Side-chain replacements in a nanobody against a bacterial acylphosphatase

Target, a bacterial acylphosphatase: MQDGPRTSLQARIQGRVQGVGFRFFVLREARGLGLTGTVANRPDGSVEVKAAGGREALEELLGRLRRGPTLSRVDHVEVQWDIPLPDMSEFTIEF

Starting nanobody, numbered sequentially rather than by an antibody scheme: QVQLQESGGGLVQAGGSLRLSCAASGNVFANNDTGWYRQAPGKEREFVAAILPGGIVFYADSVKGRFTISRDNAKNTVYLQMNSLKPEDTAVYYCASNYGKYWGQGTQVTVSS

Here is the predicted structure of the unmutated complex.
């Protein structure tokens, strides 16, 4: 069995992104792309996504985060690549 | 064709309960999330609860412990059981699918004190 290269990112999404189903949107999109990681609301009103998987899938996720669900307004997405993340077997919502 | 139809709204006193139903035509719920959103007068529409095809549920903090979302696959219907209702829950409640791509017409819930 061969481990392929994996990468990771952390994104912070600012805008009208809490109270609009954003974490649920991220959960569904990330799982559909085969990614692992977490999504959480932050006290400053932002949403934080930590994701790991293939580079192409992560770039696709970022595009979807910049759009967001229908009721959201995404003003800014800050991204850091190649961050250390624990091994995760699925994508979940953190509180 | 995809159509979502809410029912079960009404007037209820604080502390009471209502069960909302969202019936879908077609095979919407098998392949999509389904959720409930609400809009109070003069406010922006907000997320209430959602259920994924695999059964994972998620709730807004303001309704956790009081509201329960469920799905009946045989009836192609999603329910929102609302308990311990407060005047602040007064709103038009909308059923939506595919993270807000498809919407129902809404059902009014009014909670009097």
């Amino acid at each position: 069995m061969q481990d392929g290269p994996r990468t990771s990112l952390q994104a912070r999404i600012q805008g009208r992104v809490q109270g609009v189903g954003f974490r649920f949107f991220v959960l569904r999109e990330a799982r559909g792309l085969g990614l692992t990681g977490t999504v959480a609301n932050r006290p400053d009103g932002s949403v934080e996504v930590k994701a790991a998987g293939g580079r192409e899938a992560l770039e696709e996720l970022l595009g979807r985060l910049r759009r967001g669900p229908t009721l959201s307004r995404v003003d800014h997405v800050e991204v850091q690549w190649d961050i250390p993340l624990p091994d995760m077997s699925e994508f979940t919502i953190e509180f | 064709q995809v159509q979502l139809q809410e029912s079960g709204g009404g007037l209820v006193q604080a502390g009471g309960s209502l069960r909302l139903s969202c019936a879908a035509s077609g095979n919407v719920f098998a392949n999509n999330d389904t959720g409930w959103y609400r809009q109070a007068p003069g406010k922006e529409r907000e997320f209430v609860a959602a259920i994924l095809p695999g059964g994972i549920v998620f709730y807004a903090d303001s309704v956790k412990g009081r509201f329960t979302i469920s799905r009946d696959n045989a009836k192609n219907t999603v329910y929102l059981q609302m308990n311990s209702l407060k005047p602040e829950d007064t709103a038009v409640y909308y059923c939506a699918s595919n993270y807000g791509k498809y919407w129902g017409q809404g059902t009014q819930v009014t909670v009097s004190s």

All structures and outcomes here are computed predictions, with no experimental check.

The first variant carried F58V and was predicted to underperform the starting design. In the binder's CDR2, F58 had rested against the target's R23, F24, I93 and F95, whereas the valine variant could not be placed reliably. Valine was probably too short to span this largely hydrophobic patch.

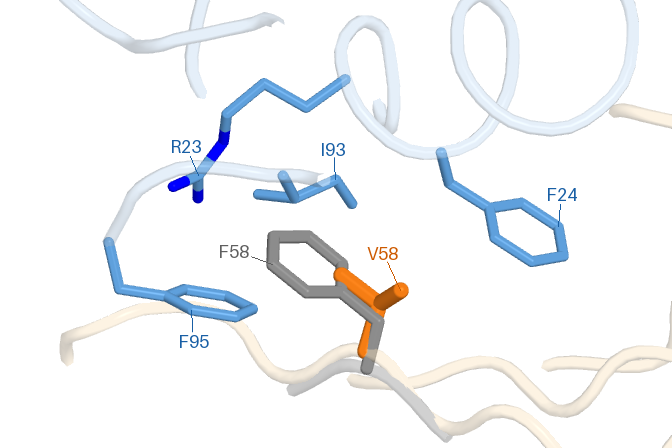
F58V beside target R23, F24, I93 and F95, with the old side chain gray, the new one orange and the target's residues blue. In every panel, a dashed line is a polar contact in that particular model; the text goes by what most predictions agree on, which may be fewer bonds.

Carrying F58W+G100Y, the binder was predicted to bind more weakly than the starting design. G100, in CDR3, had only grazed the target's T70, and the variant's binding position was uncertain. Both replacements added bulk, so crowding was plausible, but neither could be blamed individually.

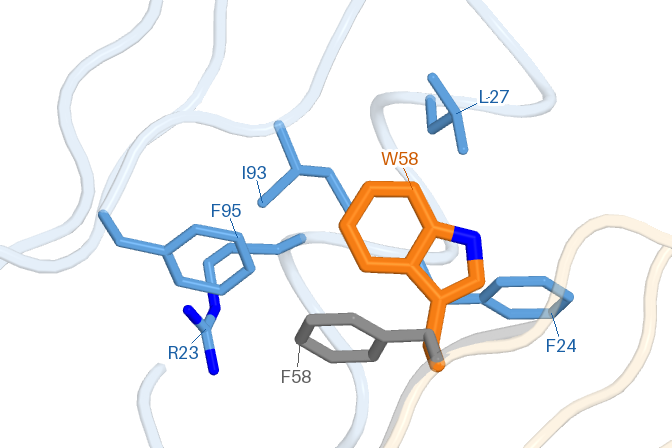
F58W, with the variant overlaid on the earlier pose, near target R23, F24, L27, I93 and F95.

With N31D, predicted affinity diminished relative to the starting design. This CDR1 residue had hydrogen-bonded to the target's R28 through its backbone, and the variant had no dependable pose. Aspartate could in principle make the same bond, so the contacts left the loss unexplained.

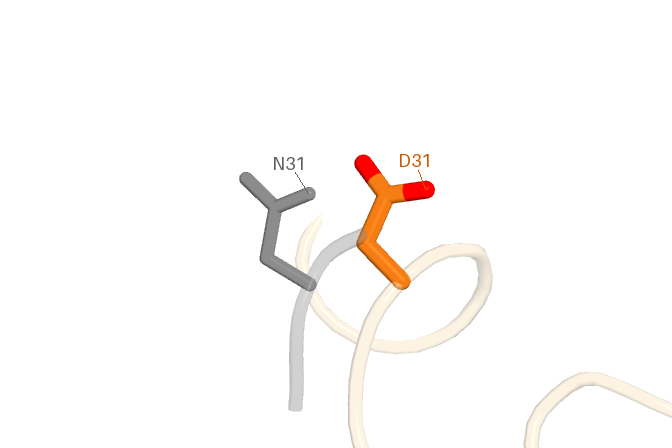
N31D, with no target residue near enough to be drawn.

Against the same baseline, N98D lowered predicted affinity. N98, in CDR3, had made no lasting contact with the target, yet the variant could not be docked with confidence. Any effect of the added charge may have been indirect.

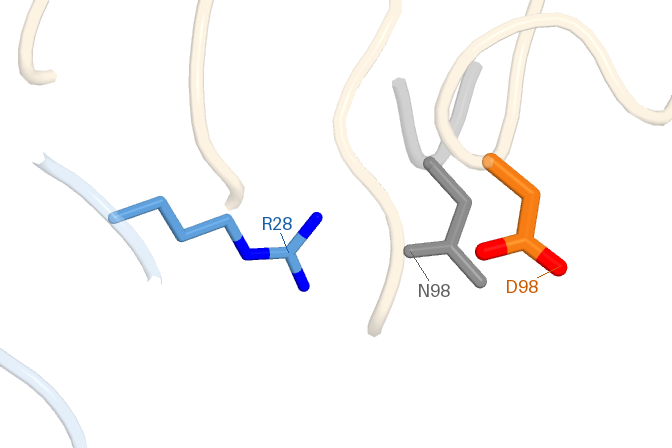
N98D and target R28.

In this binder, T34V boosted predicted binding and was carried forward. Neither threonine nor valine at this CDR1 position kept a contact with the target. Exchanging a hydroxyl for a methyl may have improved the nanobody's own packing, although the interface offered no explanation.

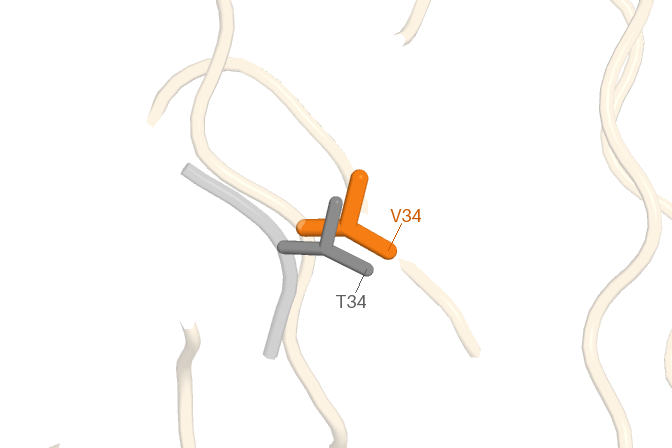
T34V, with no target residue in drawing range.

Adding L52S gave what was likely a far better binder than the best design so far, and it was kept. In CDR2, leucine had touched the target's F24 and R28, while serine touched only R28. The binder's D33 now packed against R28, with which it already formed a salt bridge, while its N31 and Y99 lost their contacts with that arginine. The smaller side chain may have let R28 settle against D33.

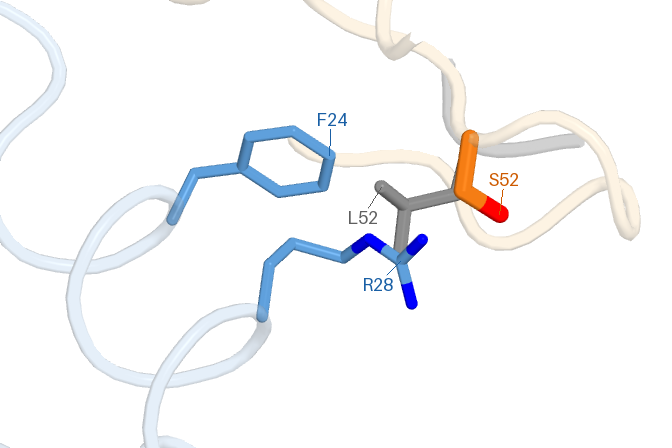
L52S with target F24 and R28.

Assessed alone, G100Y was predicted to fall far below the best design so far, now T34V+L52S. Glycine had brushed the target's T70, but tyrosine found no stable contact, and the neighboring binder residue Y99 lost its packing against the target's F24, F25 and P69. The loop probably needed glycine's small size or backbone freedom to seat Y99.

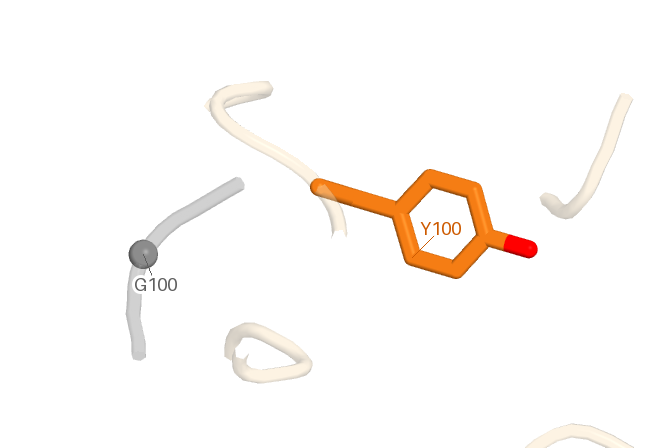
G100Y, with the earlier binder overlaid on the new pose and no target residue close enough to show.

Carrying F58Y, the binder formed a modelled interaction far weaker than that of the best design so far. Tyrosine still lay against the target's F24, I93 and F95, but hydrogen-bonded to R23 where phenylalanine had packed against it. The new bond apparently did not repay the cost of fitting a polar hydroxyl into this patch.

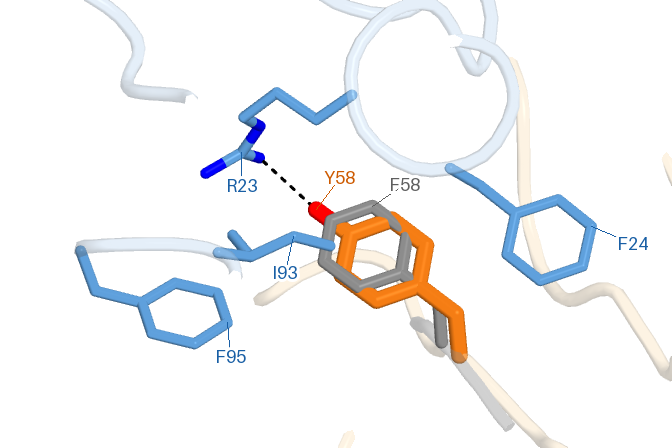
F58Y among target R23, F24, I93 and F95.

With Y99E, predicted affinity dropped sharply from the best design so far. In CDR3, Y99 had packed against the target's F24, F25 and P69 and made two backbone hydrogen bonds with T70. Glutamate kept only F25 and one of those bonds, and brought its negative charge close to the target's E29. Lost packing and repulsion probably outweighed a new salt bridge between the binder's D61 and the target's R23.

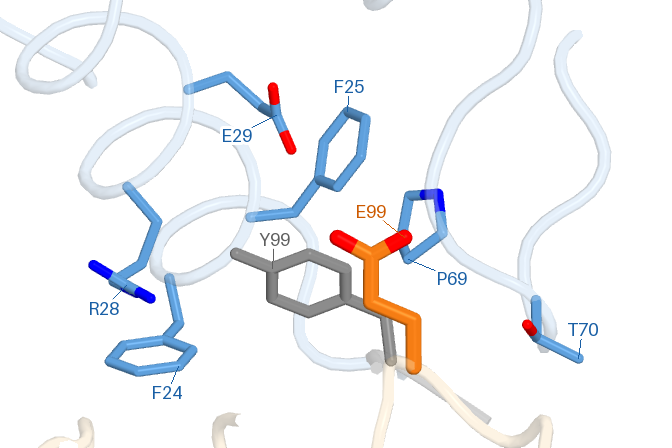
Y99E with target F24, F25, R28, E29, P69 and T70.

With the best design so far as the baseline, Y99F raised predicted affinity and was adopted. Phenylalanine preserved tyrosine's contacts with the target's F24, F25, P69 and T70 and added packing against R28. The site seemed to favor an aromatic ring with no polar tip.

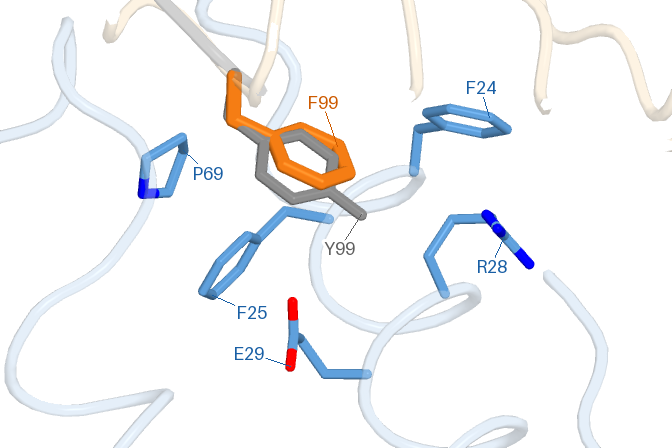
Y99F with target F24, F25, R28, E29 and P69.

In this binder, now T34V+L52S+Y99F, P53D greatly reduced predicted binding. The CDR2 proline had been only marginally in contact with the target's R28, and aspartate formed a salt bridge to it. That bridge did not explain the loss. Proline may have held the loop in shape, or a second acid may have competed with the binder's D33.

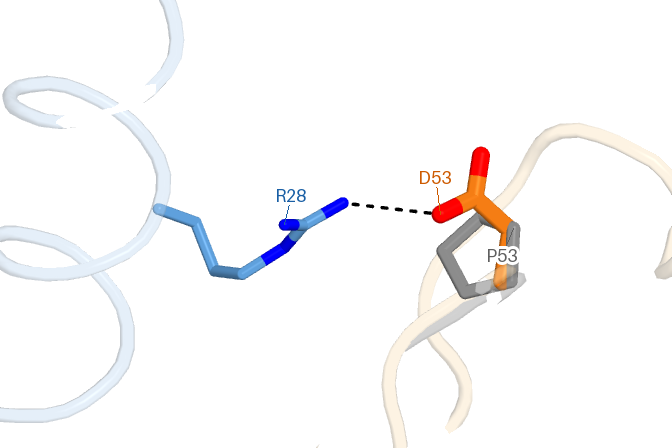
P53D and target R28.

F58H gave what was likely a much poorer binder than the best design so far. Phenylalanine's packing against the target's R23, F24, I93 and F95 gave way to an uncertain pose. Histidine kept a ring, but a smaller, more polar one, presumably ill suited to these neighbors.

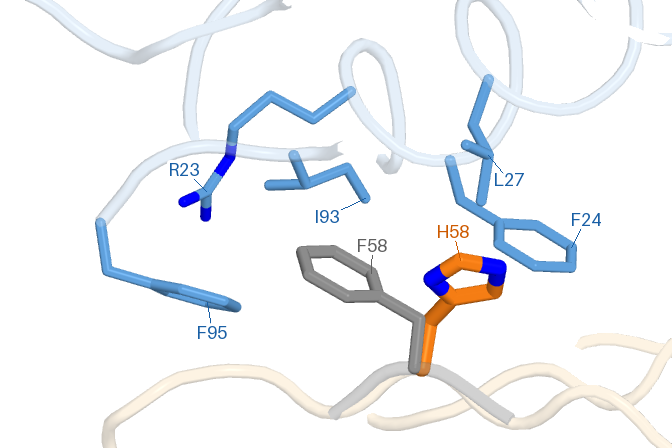
F58H, with the variant superimposed on the earlier pose, near target R23, F24, L27, I93 and F95.

On assessment, D33Q was predicted to underperform the best design so far by a wide margin. In CDR1, D33 had touched the target's F24 and R28 and formed a salt bridge with the latter. Glutamine, longer and neutral, yielded no reliable complex, which suggested that the charge pair helped anchor the binder.

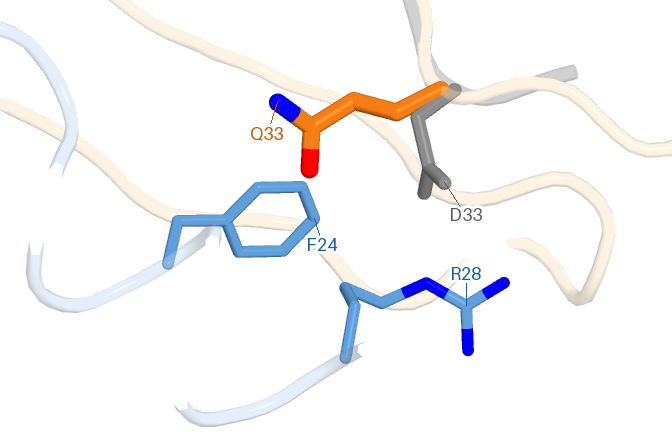
D33Q, with the variant overlaid on the earlier pose, beside target F24 and R28.

Carrying F58M, the binder roughly matched the best design so far in predicted strength, and F58 was retained. Methionine kept the contacts with the target's R23, F24 and I93, losing only F95. A long, flexible, nonpolar chain could apparently stand in for the ring.

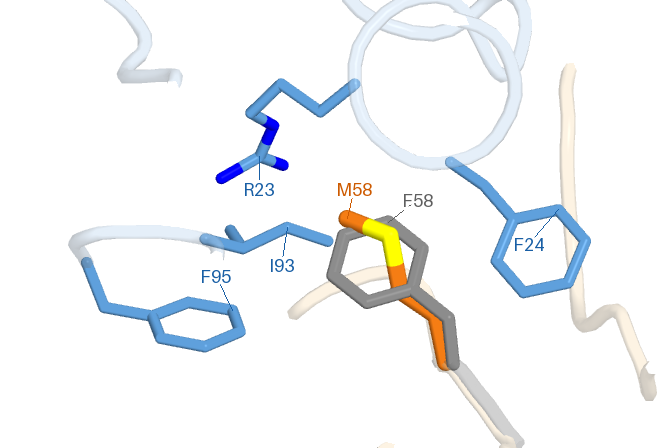
F58M among target R23, F24, I93 and F95.

With A50Y, predicted affinity fell far below that of the best design so far. The CDR2 alanine had sat directly against the target's F24, and the variant had no trustworthy pose. There was probably no room for a ring where a methyl had fitted.

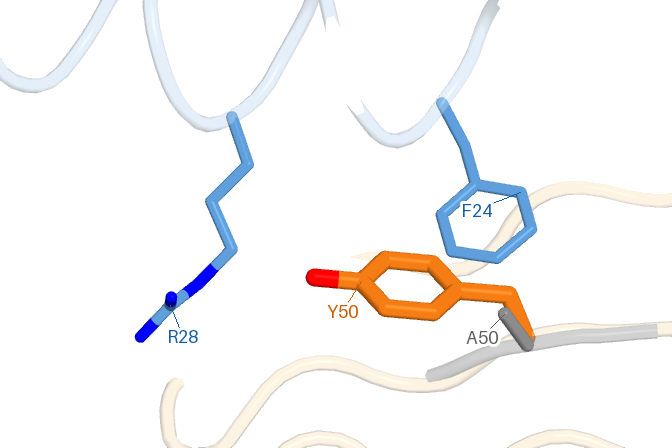
A50Y with target F24 and R28.

Taking the best design so far as the baseline, I56L+N98D raised predicted affinity, and both replacements were kept. In CDR2, I56 had only skimmed the target's F24, L27 and R31, whereas leucine packed against F24 and L27. The binder's D98 made no lasting target contact, and its D33 lost touch with F24. Leucine's fit against the helix was a plausible source of the gain, but I56L was never tried alone, and N98D had been unfavorable only in the starting background, so the credit could not be divided.

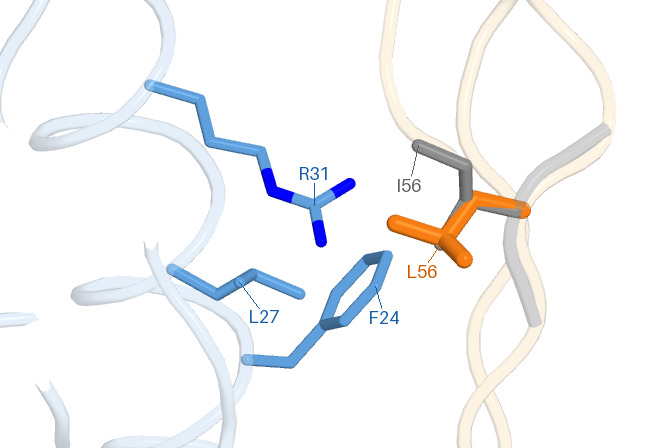
I56L with target F24, L27 and R31.

The best design overall was T34V+L52S+I56L+N98D+Y99F. It had a confidently modelled interface and was predicted to bind far better than the starting nanobody.

Final sequence: QVQLQESGGGLVQAGGSLRLSCAASGNVFANNDVGWYRQAPGKEREFVAAISPGGLVFYADSVKGRFTISRDNAKNTVYLQMNSLKPEDTAVYYCASDFGKYWGQGTQVTVSS

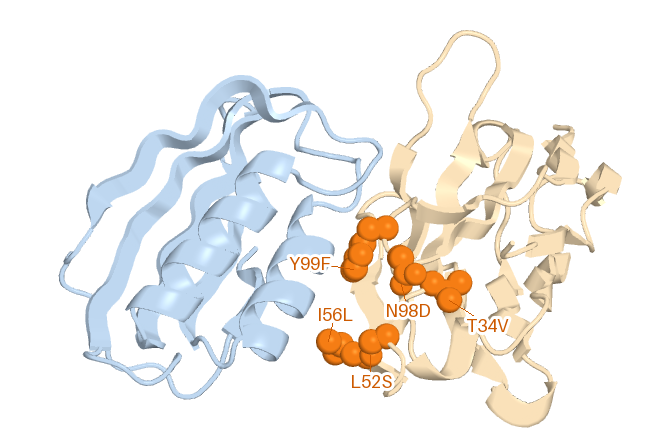
The final complex, with the target pale blue, the binder pale orange and the side chains changed from the start as orange spheres.

The predictions favored nonpolar packing around the target's F24 and a salt bridge to its R28. On the binder, that meant phenylalanine or methionine at 58, phenylalanine at 99 with glycine beside it, and aspartate at 33. Small residues suited 50 and 52, proline suited 53, and valine was preferred at 34. Leucine at 56 was supported only together with D98. The framework contacts were never varied but appeared in both the first and final models: Y37, R45 and W103 against the target's L71, E44 and R45 with its R16, and F47 along its G19 to G21.

The predictions disfavored short or polar side chains at binder position 58, bulk at 50 or 100, loss of the charge at 33, and acids at 31, 53 or 99, the last lying near the target's E29. An extra hydrogen bond or salt bridge was no guarantee of improvement, since F58Y, Y99E and P53D each gained one and were all predicted to bind much more weakly.